The starting design is a nanobody (VHH) of 118 residues, set against Avd, a bacterial diversity-generating retroelement protein.

Target sequence: MVELSRMEVRADDVIQYGYIAVKQFPKSEKFVLATRITDTMWELAALISSAIDAQYNSDKIKLMKEADRELRKLRIMVRNSMKLGFLPFKKYEHWSKLNDELGRMIGAWMRQISNRKG

Starting nanobody: QVQLVESGGGLVRPGGSLRLSCAASGSIDIIKYMGWYRQAPGKQRELVARIFGSGYTLYADSVKGRFTISRDNAKNAVYLQMNSLKPEDTAVYYCNAKLFFSRGEGYWGQGTQVTVSS

Folding the sequences together gives this model.
Amino acid sequence: MVELSRMEVRADDVIQYGYIAVKQFPKSEKFVLATRITDTMWELAALISSAIDAQYNSDKIKLMKEADRELRKLRIMVRNSMKLGFLPFKKYEHWSKLNDELGRMIGAWMRQISNRKG
Amino acid sequence: QVQLVESGGGLVRPGGSLRLSCAASGSIDIIKYMGWYRQAPGKQRELVARIFGSGYTLYADSVKGRFTISRDNAKNAVYLQMNSLKPEDTAVYYCNAKLFFSRGEGYWGQGTQVTVSS
């Protein structure tokens, strides 16, 4: 069973590292790409939090699907931050590992909820 | 720190309406959810409604269809529209806010009295 407190911890890890990573962006991108990245990370955390506390399994699954979509957007922005030269490969690699771990937890949790009796 | 101030309580006839307001001051951008609880004399405090950063809302069964929670992010405020009020809705209503990285039940307002009687 996926530990819900661990999922929130992983989301916090993504956010904390994301803030470290965007500090190194060129000043011209700090108000554009960096802002979009941080907004996406906070939306991701908000969706996970509400999914955990949602009243019905159908709502939990819907909110986690939205969280998974936000995570896909984050992966795109992180990958392109590296390709555009804003982010060193080692930081890209670490951030991607955190994002992938969170993605696996979201998927596993959705399967657990879908496989429950009823 | 977050401070919560409720307003909008009062005396109303059965079938009437009231709109409660809760103004938050402080670091509202890190708020995980805001909500309303109520406590009648001699009873335990019970959840009435909650709104999350994602926009997800949940309600106690006893108020579904009659009460609507909403949030105005620009004003750092949360509202509870209470329609079709019944004598059993009589209680002190408390605003509550929970932060993402905080422990415990979060912050509480002082409460506002709602009385529904002929």

The binder lies against a mostly helical surface. Its CDR2 loop covers the target from A46 to L63, CDR3 rests around the target's W42, and CDR1 reaches the target's E8. Residues are numbered sequentially along each chain, not by an antibody scheme. Every structure here is a model, and every binding outcome is computed from those models rather than measured.

## Isoleucine at 52

Q: What does the replacement F52I do in CDR2?

A: It is predicted to be very harmful. The binder's F52 lies against the target's S49, S50 and D53, while the variant has no reliable pose. A branched side chain probably covers this stretch of helix less well than a flat ring.

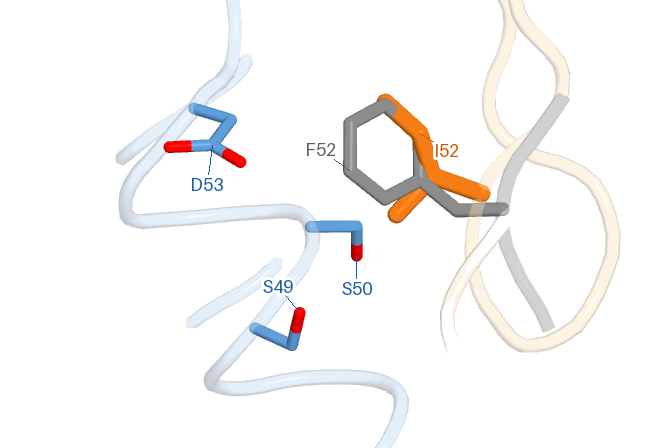
F52I overlaid on the earlier pose near target S49, S50 and D53, with the old side chain gray, the new one orange and target residues blue. Here and below, any dashes link polar atoms that lie close in one sampled model; the discussion ignores those that don't recur across predictions.

## Serine at 32

Q: How does K32S, in CDR1, fare?

A: The calculation strongly disfavors it. The binder's K32 forms a salt bridge with the target's E8 and leans on S49. Serine has neither the charge nor the reach for that bridge, which may be why no dependable pose emerges.

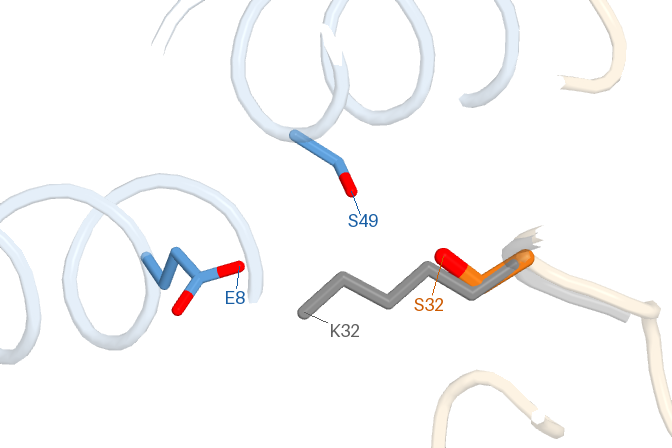
K32S overlaid on the earlier pose, with target E8 and S49.

## Arginine at 101

Q: What happens with F101R in CDR3?

A: This variant is predicted to bind much more weakly. The binder's F101 sits against the target's D12 and W42. Arginine could in principle pair with the aspartate, but its placement is uncertain, suggesting that the hydrophobic ring matters more.

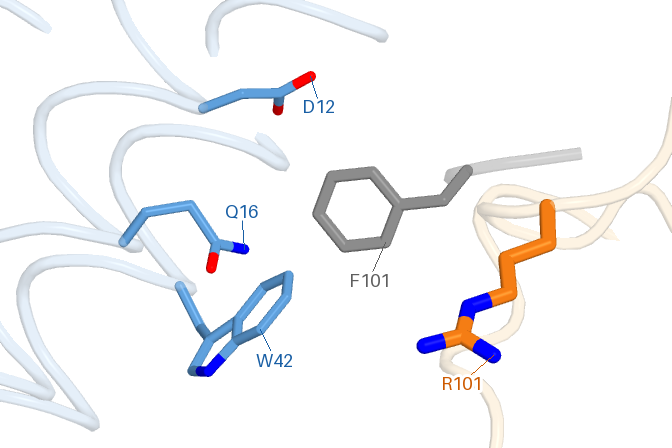
F101R overlaid on the earlier pose, with target D12, Q16 and W42.

## Across CDR1 and CDR2

Q: How does Y33H+F52H+S54M compare with the start?

A: It is a far poorer predicted binder, with no trustworthy pose. The binder's Y33 has no steady target contact, but F52 does, and S54 hydrogen bonds to the target's S50 while touching A46 and L47. Either CDR2 replacement could be responsible, and Y33H cannot be cleared.

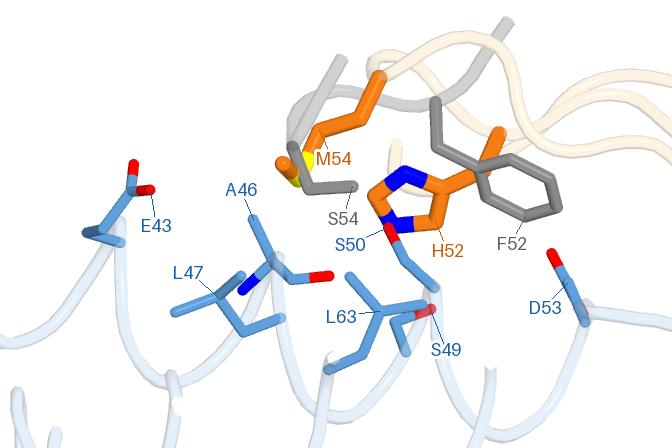
F52H and S54M among target residues including A46, S50 and D53.

## Across CDR2 and CDR3

Q: What about Y56R+L58I+R103S?

A: The combination is predicted to be very harmful and leaves the pose unresolved. The binder's Y56 nestles among the target's S50, A54, D59 and L63, hydrogen bonding to D59 and the backbone of Q55. Binder L58 touches that same Q55, while R103 has no steady partner. Losing the tyrosine is a plausible cause, though it is not isolated.

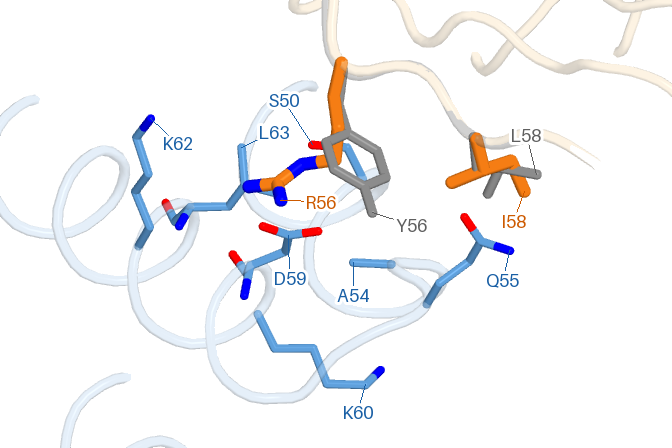
Y56R and L58I overlaid on the earlier pose, near target Q55, D59 and L63.

## Alanine at 54

Q: What is the effect of S54A in CDR2?

A: It is heavily disfavored by the calculation, and no clear pose is found. Alanine removes only the hydroxyl of the binder's serine, which points to the hydrogen bond with the target's S50 as important.

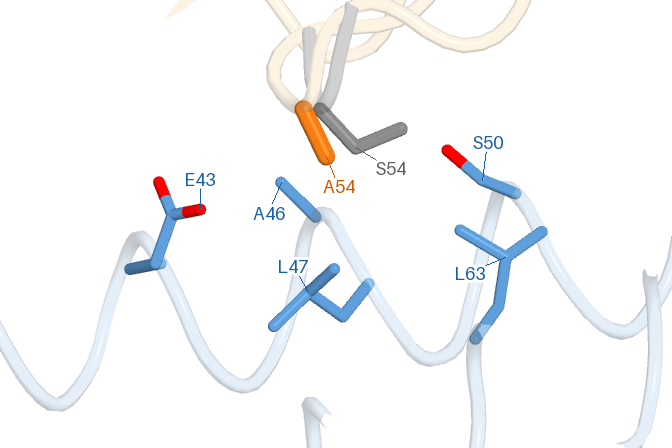
S54A with target E43, A46, L47, S50 and L63.

## Tyrosine at 58

Q: Where does L58Y, also in CDR2, leave the design?

A: It is predicted to bind more weakly, though the drop is smaller than the earlier ones. The binder's L58 rests on Q55 in a target loop. The larger, stiffer tyrosine may fit badly, but without a reliable pose the contacts cannot say.

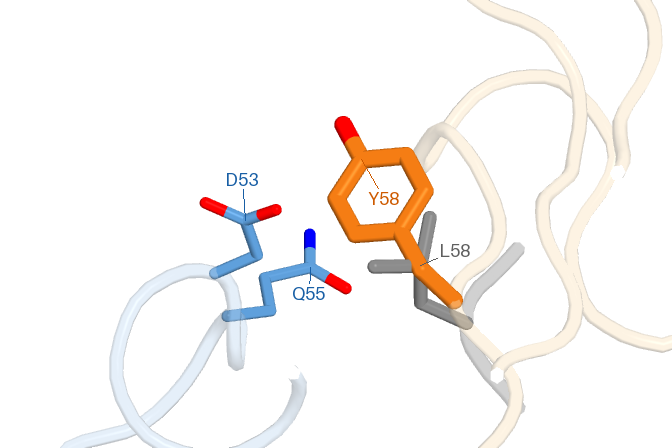
L58Y beside target D53 and Q55.

## Histidine at 101

Q: How is F101H received?

A: It makes a much poorer predicted binder, without a settled pose. Histidine keeps a ring but is smaller and more polar. Like arginine, it may be a poor substitute for phenylalanine against the target's W42 and D12.

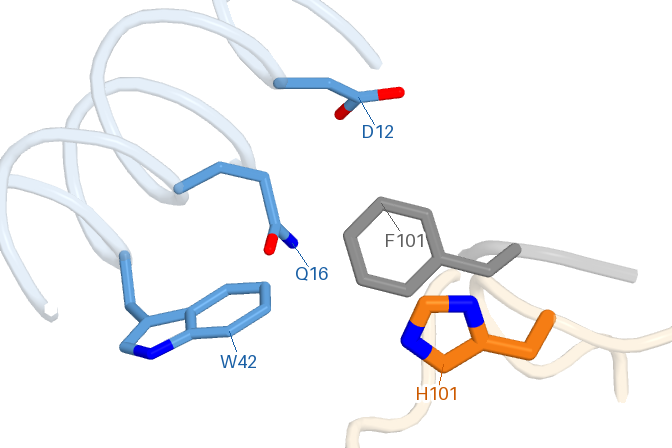
F101H overlaid on the earlier pose, with target D12, Q16 and W42.

## One replacement per CDR

Q: What comes of K32R+G53M+F100Y?

A: The calculation strongly disfavors the set. Arginine keeps the charge that the binder's K32 offers the target's E8, but reshapes it. Methionine adds bulk where glycine only grazes the target's A46, and tyrosine adds a hydroxyl to a ring lying on the target's W42, A45, A46 and S49. The pose is uncertain, and no single replacement can be blamed.

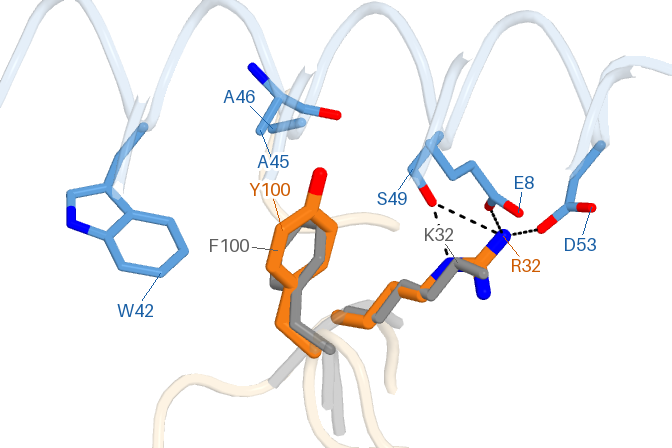
F100Y and K32R near target E8, W42, A45 and S49.

## Larger side chains in CDR2

Q: What does F52W+S54L+Y56W do?

A: It is predicted to weaken binding greatly, and the model cannot place it with confidence. All three binder residues touch the target's S50, so enlarging them together may crowd the site. The variant also removes the hydroxyls that bond to the target's S50 and D59.

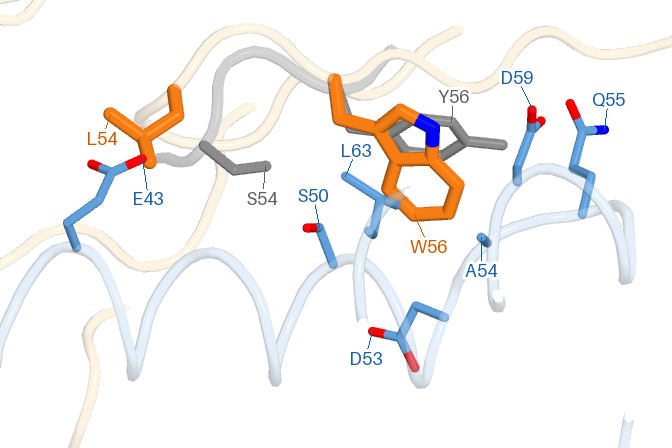
Y56W and S54L overlaid on the earlier pose, near target S50, D59 and L63.

## Asparagine at 54

Q: How does S54N compare with the start?

A: It is predicted to be helpful, and becomes the current lead. Like serine, the binder's N54 touches the target's A46 and L47 and hydrogen bonds to S50. Nearby, binder L58 shifts from the target's Q55 to D53, and binder Y56 and Y59 lose their backbone-mediated hydrogen bonds with Q55. The amide may offer better bonding geometry, but the contacts alone do not explain the gain.

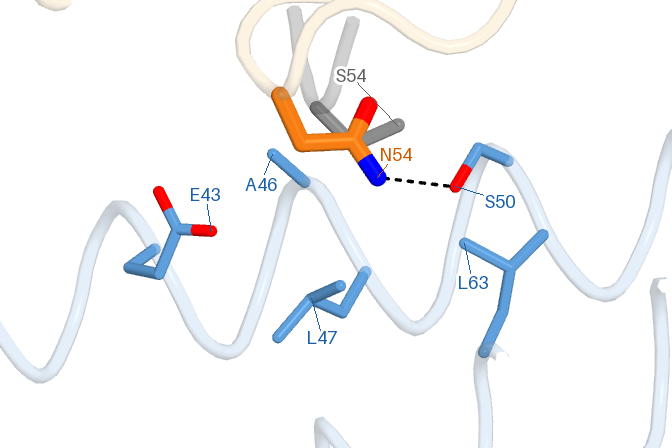
S54N with target E43, A46, L47, S50 and L63.

## Positions 29, 30 and 53

Q: What happens when D29F+I30M+G53L is added to the current lead?

A: The variant is predicted to bind much more tightly, so all three replacements carry forward. In CDR1, the binder's D29 has no steady contact, whereas F29 lies against the target's W42, and M30 keeps isoleucine's contact with that tryptophan. In CDR2, L53 settles on the target's A46, which glycine only brushes. Burying more hydrophobic surface is a likely explanation, though the credit cannot be divided.

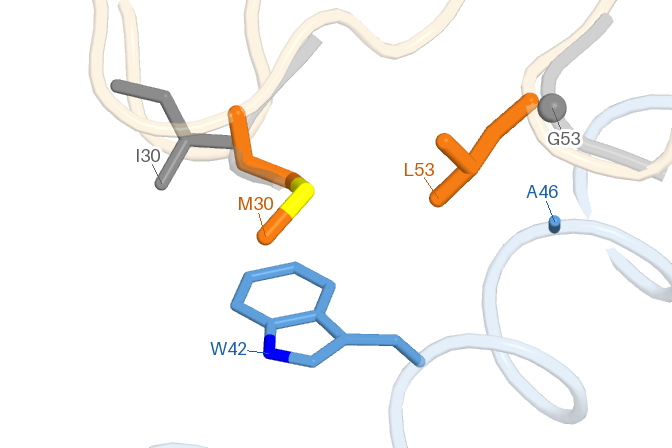
I30M and G53L with target W42 and A46.

## Threonine at 53

Q: How does L53T fare on the new lead?

A: It is predicted to be very harmful. The binder's T53 scarcely reaches the target's A46, and although binder Y59 regains its backbone hydrogen bond to the target's Q55, that does not compensate. Leucine's longer hydrophobic side chain appears to matter in this design.

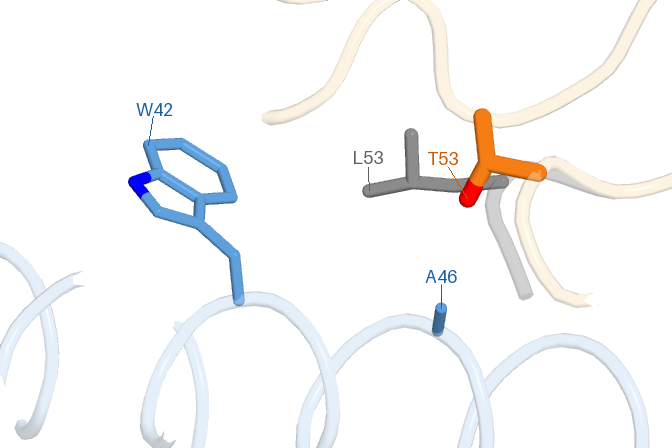
L53T with target W42 and A46.

## Positions 32, 52 and 101

Q: What is the result of K32P+F52E+F101H?

A: It is a far poorer predicted binder than the current lead, with no convincing pose. Proline cannot form the salt bridge to the target's E8, and glutamate brings negative charge near the target's D53. Histidine replaces a ring that now touches the target's D12, I15, Q16 and W42. Any of these could contribute.

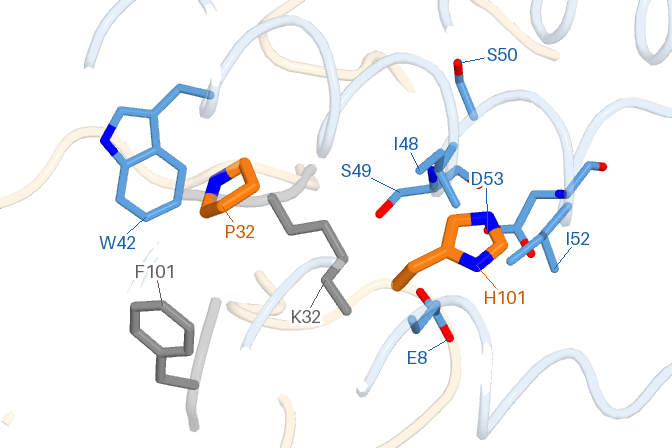
F101H and K32P overlaid on the earlier pose, near target E8, W42 and S49.

## Leucine at 54

Q: What does N54L do to the current lead?

A: The calculation disfavors it by a wide margin, and the pose becomes unreliable. The binder's N54 touches the target's A46 and hydrogen bonds to S50. Leucine is similar in size but cannot make that bond. Together with S54A, this suggests the position needs a polar group.

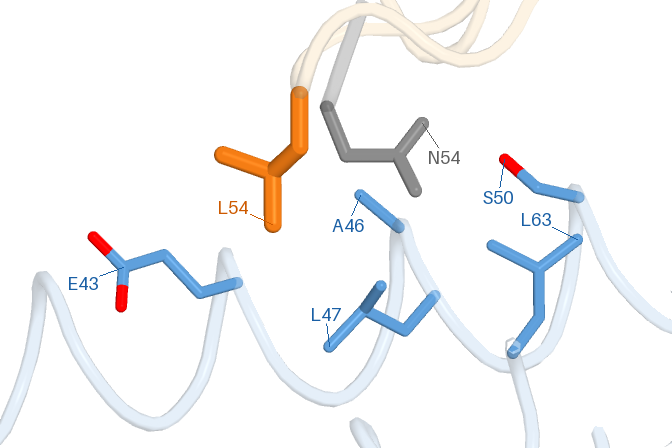
N54L with target E43, A46, L47, S50 and L63.

## Arginine at 52

Q: How does F52R compare with the current lead?

A: It is predicted to bind far more weakly. Arginine might complement the target's D53, yet no firm pose results. As with isoleucine, the likely cost is losing the ring that lies across the target's S49, S50 and D53.

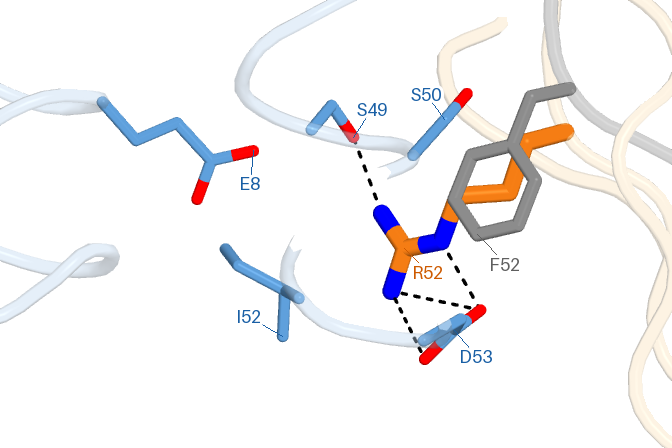
F52R with target E8, S49, S50, I52 and D53.

## What the predictions favor

The best design is D29F+I30M+G53L+S54N, a far better predicted binder than the start, with a confidently modelled interface.

Final nanobody: QVQLVESGGGLVRPGGSLRLSCAASGSIFMIKYMGWYRQAPGKQRELVARIFLNGYTLYADSVKGRFTISRDNAKNAVYLQMNSLKPEDTAVYYCNAKLFFSRGEGYWGQGTQVTVSS

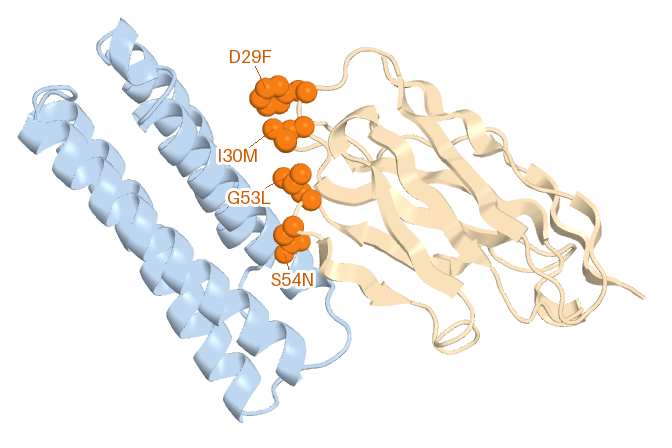
The whole final complex, with the target pale blue, the binder pale orange and side chains that differ from the start as orange spheres.

The predictions favor hydrophobic cover on the target's W42 and A46. The binder's F29, M30, F100 and F101 gather around the tryptophan, and L53 covers the alanine. Single replacements support phenylalanine at 101 and leucine at 53, while the evidence for 29, 30 and 100 comes only from contacts and combined variants.

Around the target's S50, the models prefer phenylalanine at binder position 52 and a hydrogen-bonding side chain at 54, with asparagine ahead of serine. The target's acidic residues have polar partners: binder K32 pairs with E8, binder R50 with D53, and binder Y56 with D59. Of these, only K32 is tested alone. At the edge, binder L58 rests on the target's D53, and framework K64 hydrogen bonds to the target's Q55 and Y56.

In the binder, the calculations argue against isoleucine or arginine at 52, arginine or histidine at 101, nonpolar side chains at 54, threonine at 53, serine at 32 and, less strongly, tyrosine at 58. At 52 and 101, even with a target aspartate close by, they favor an aromatic ring over a positive charge.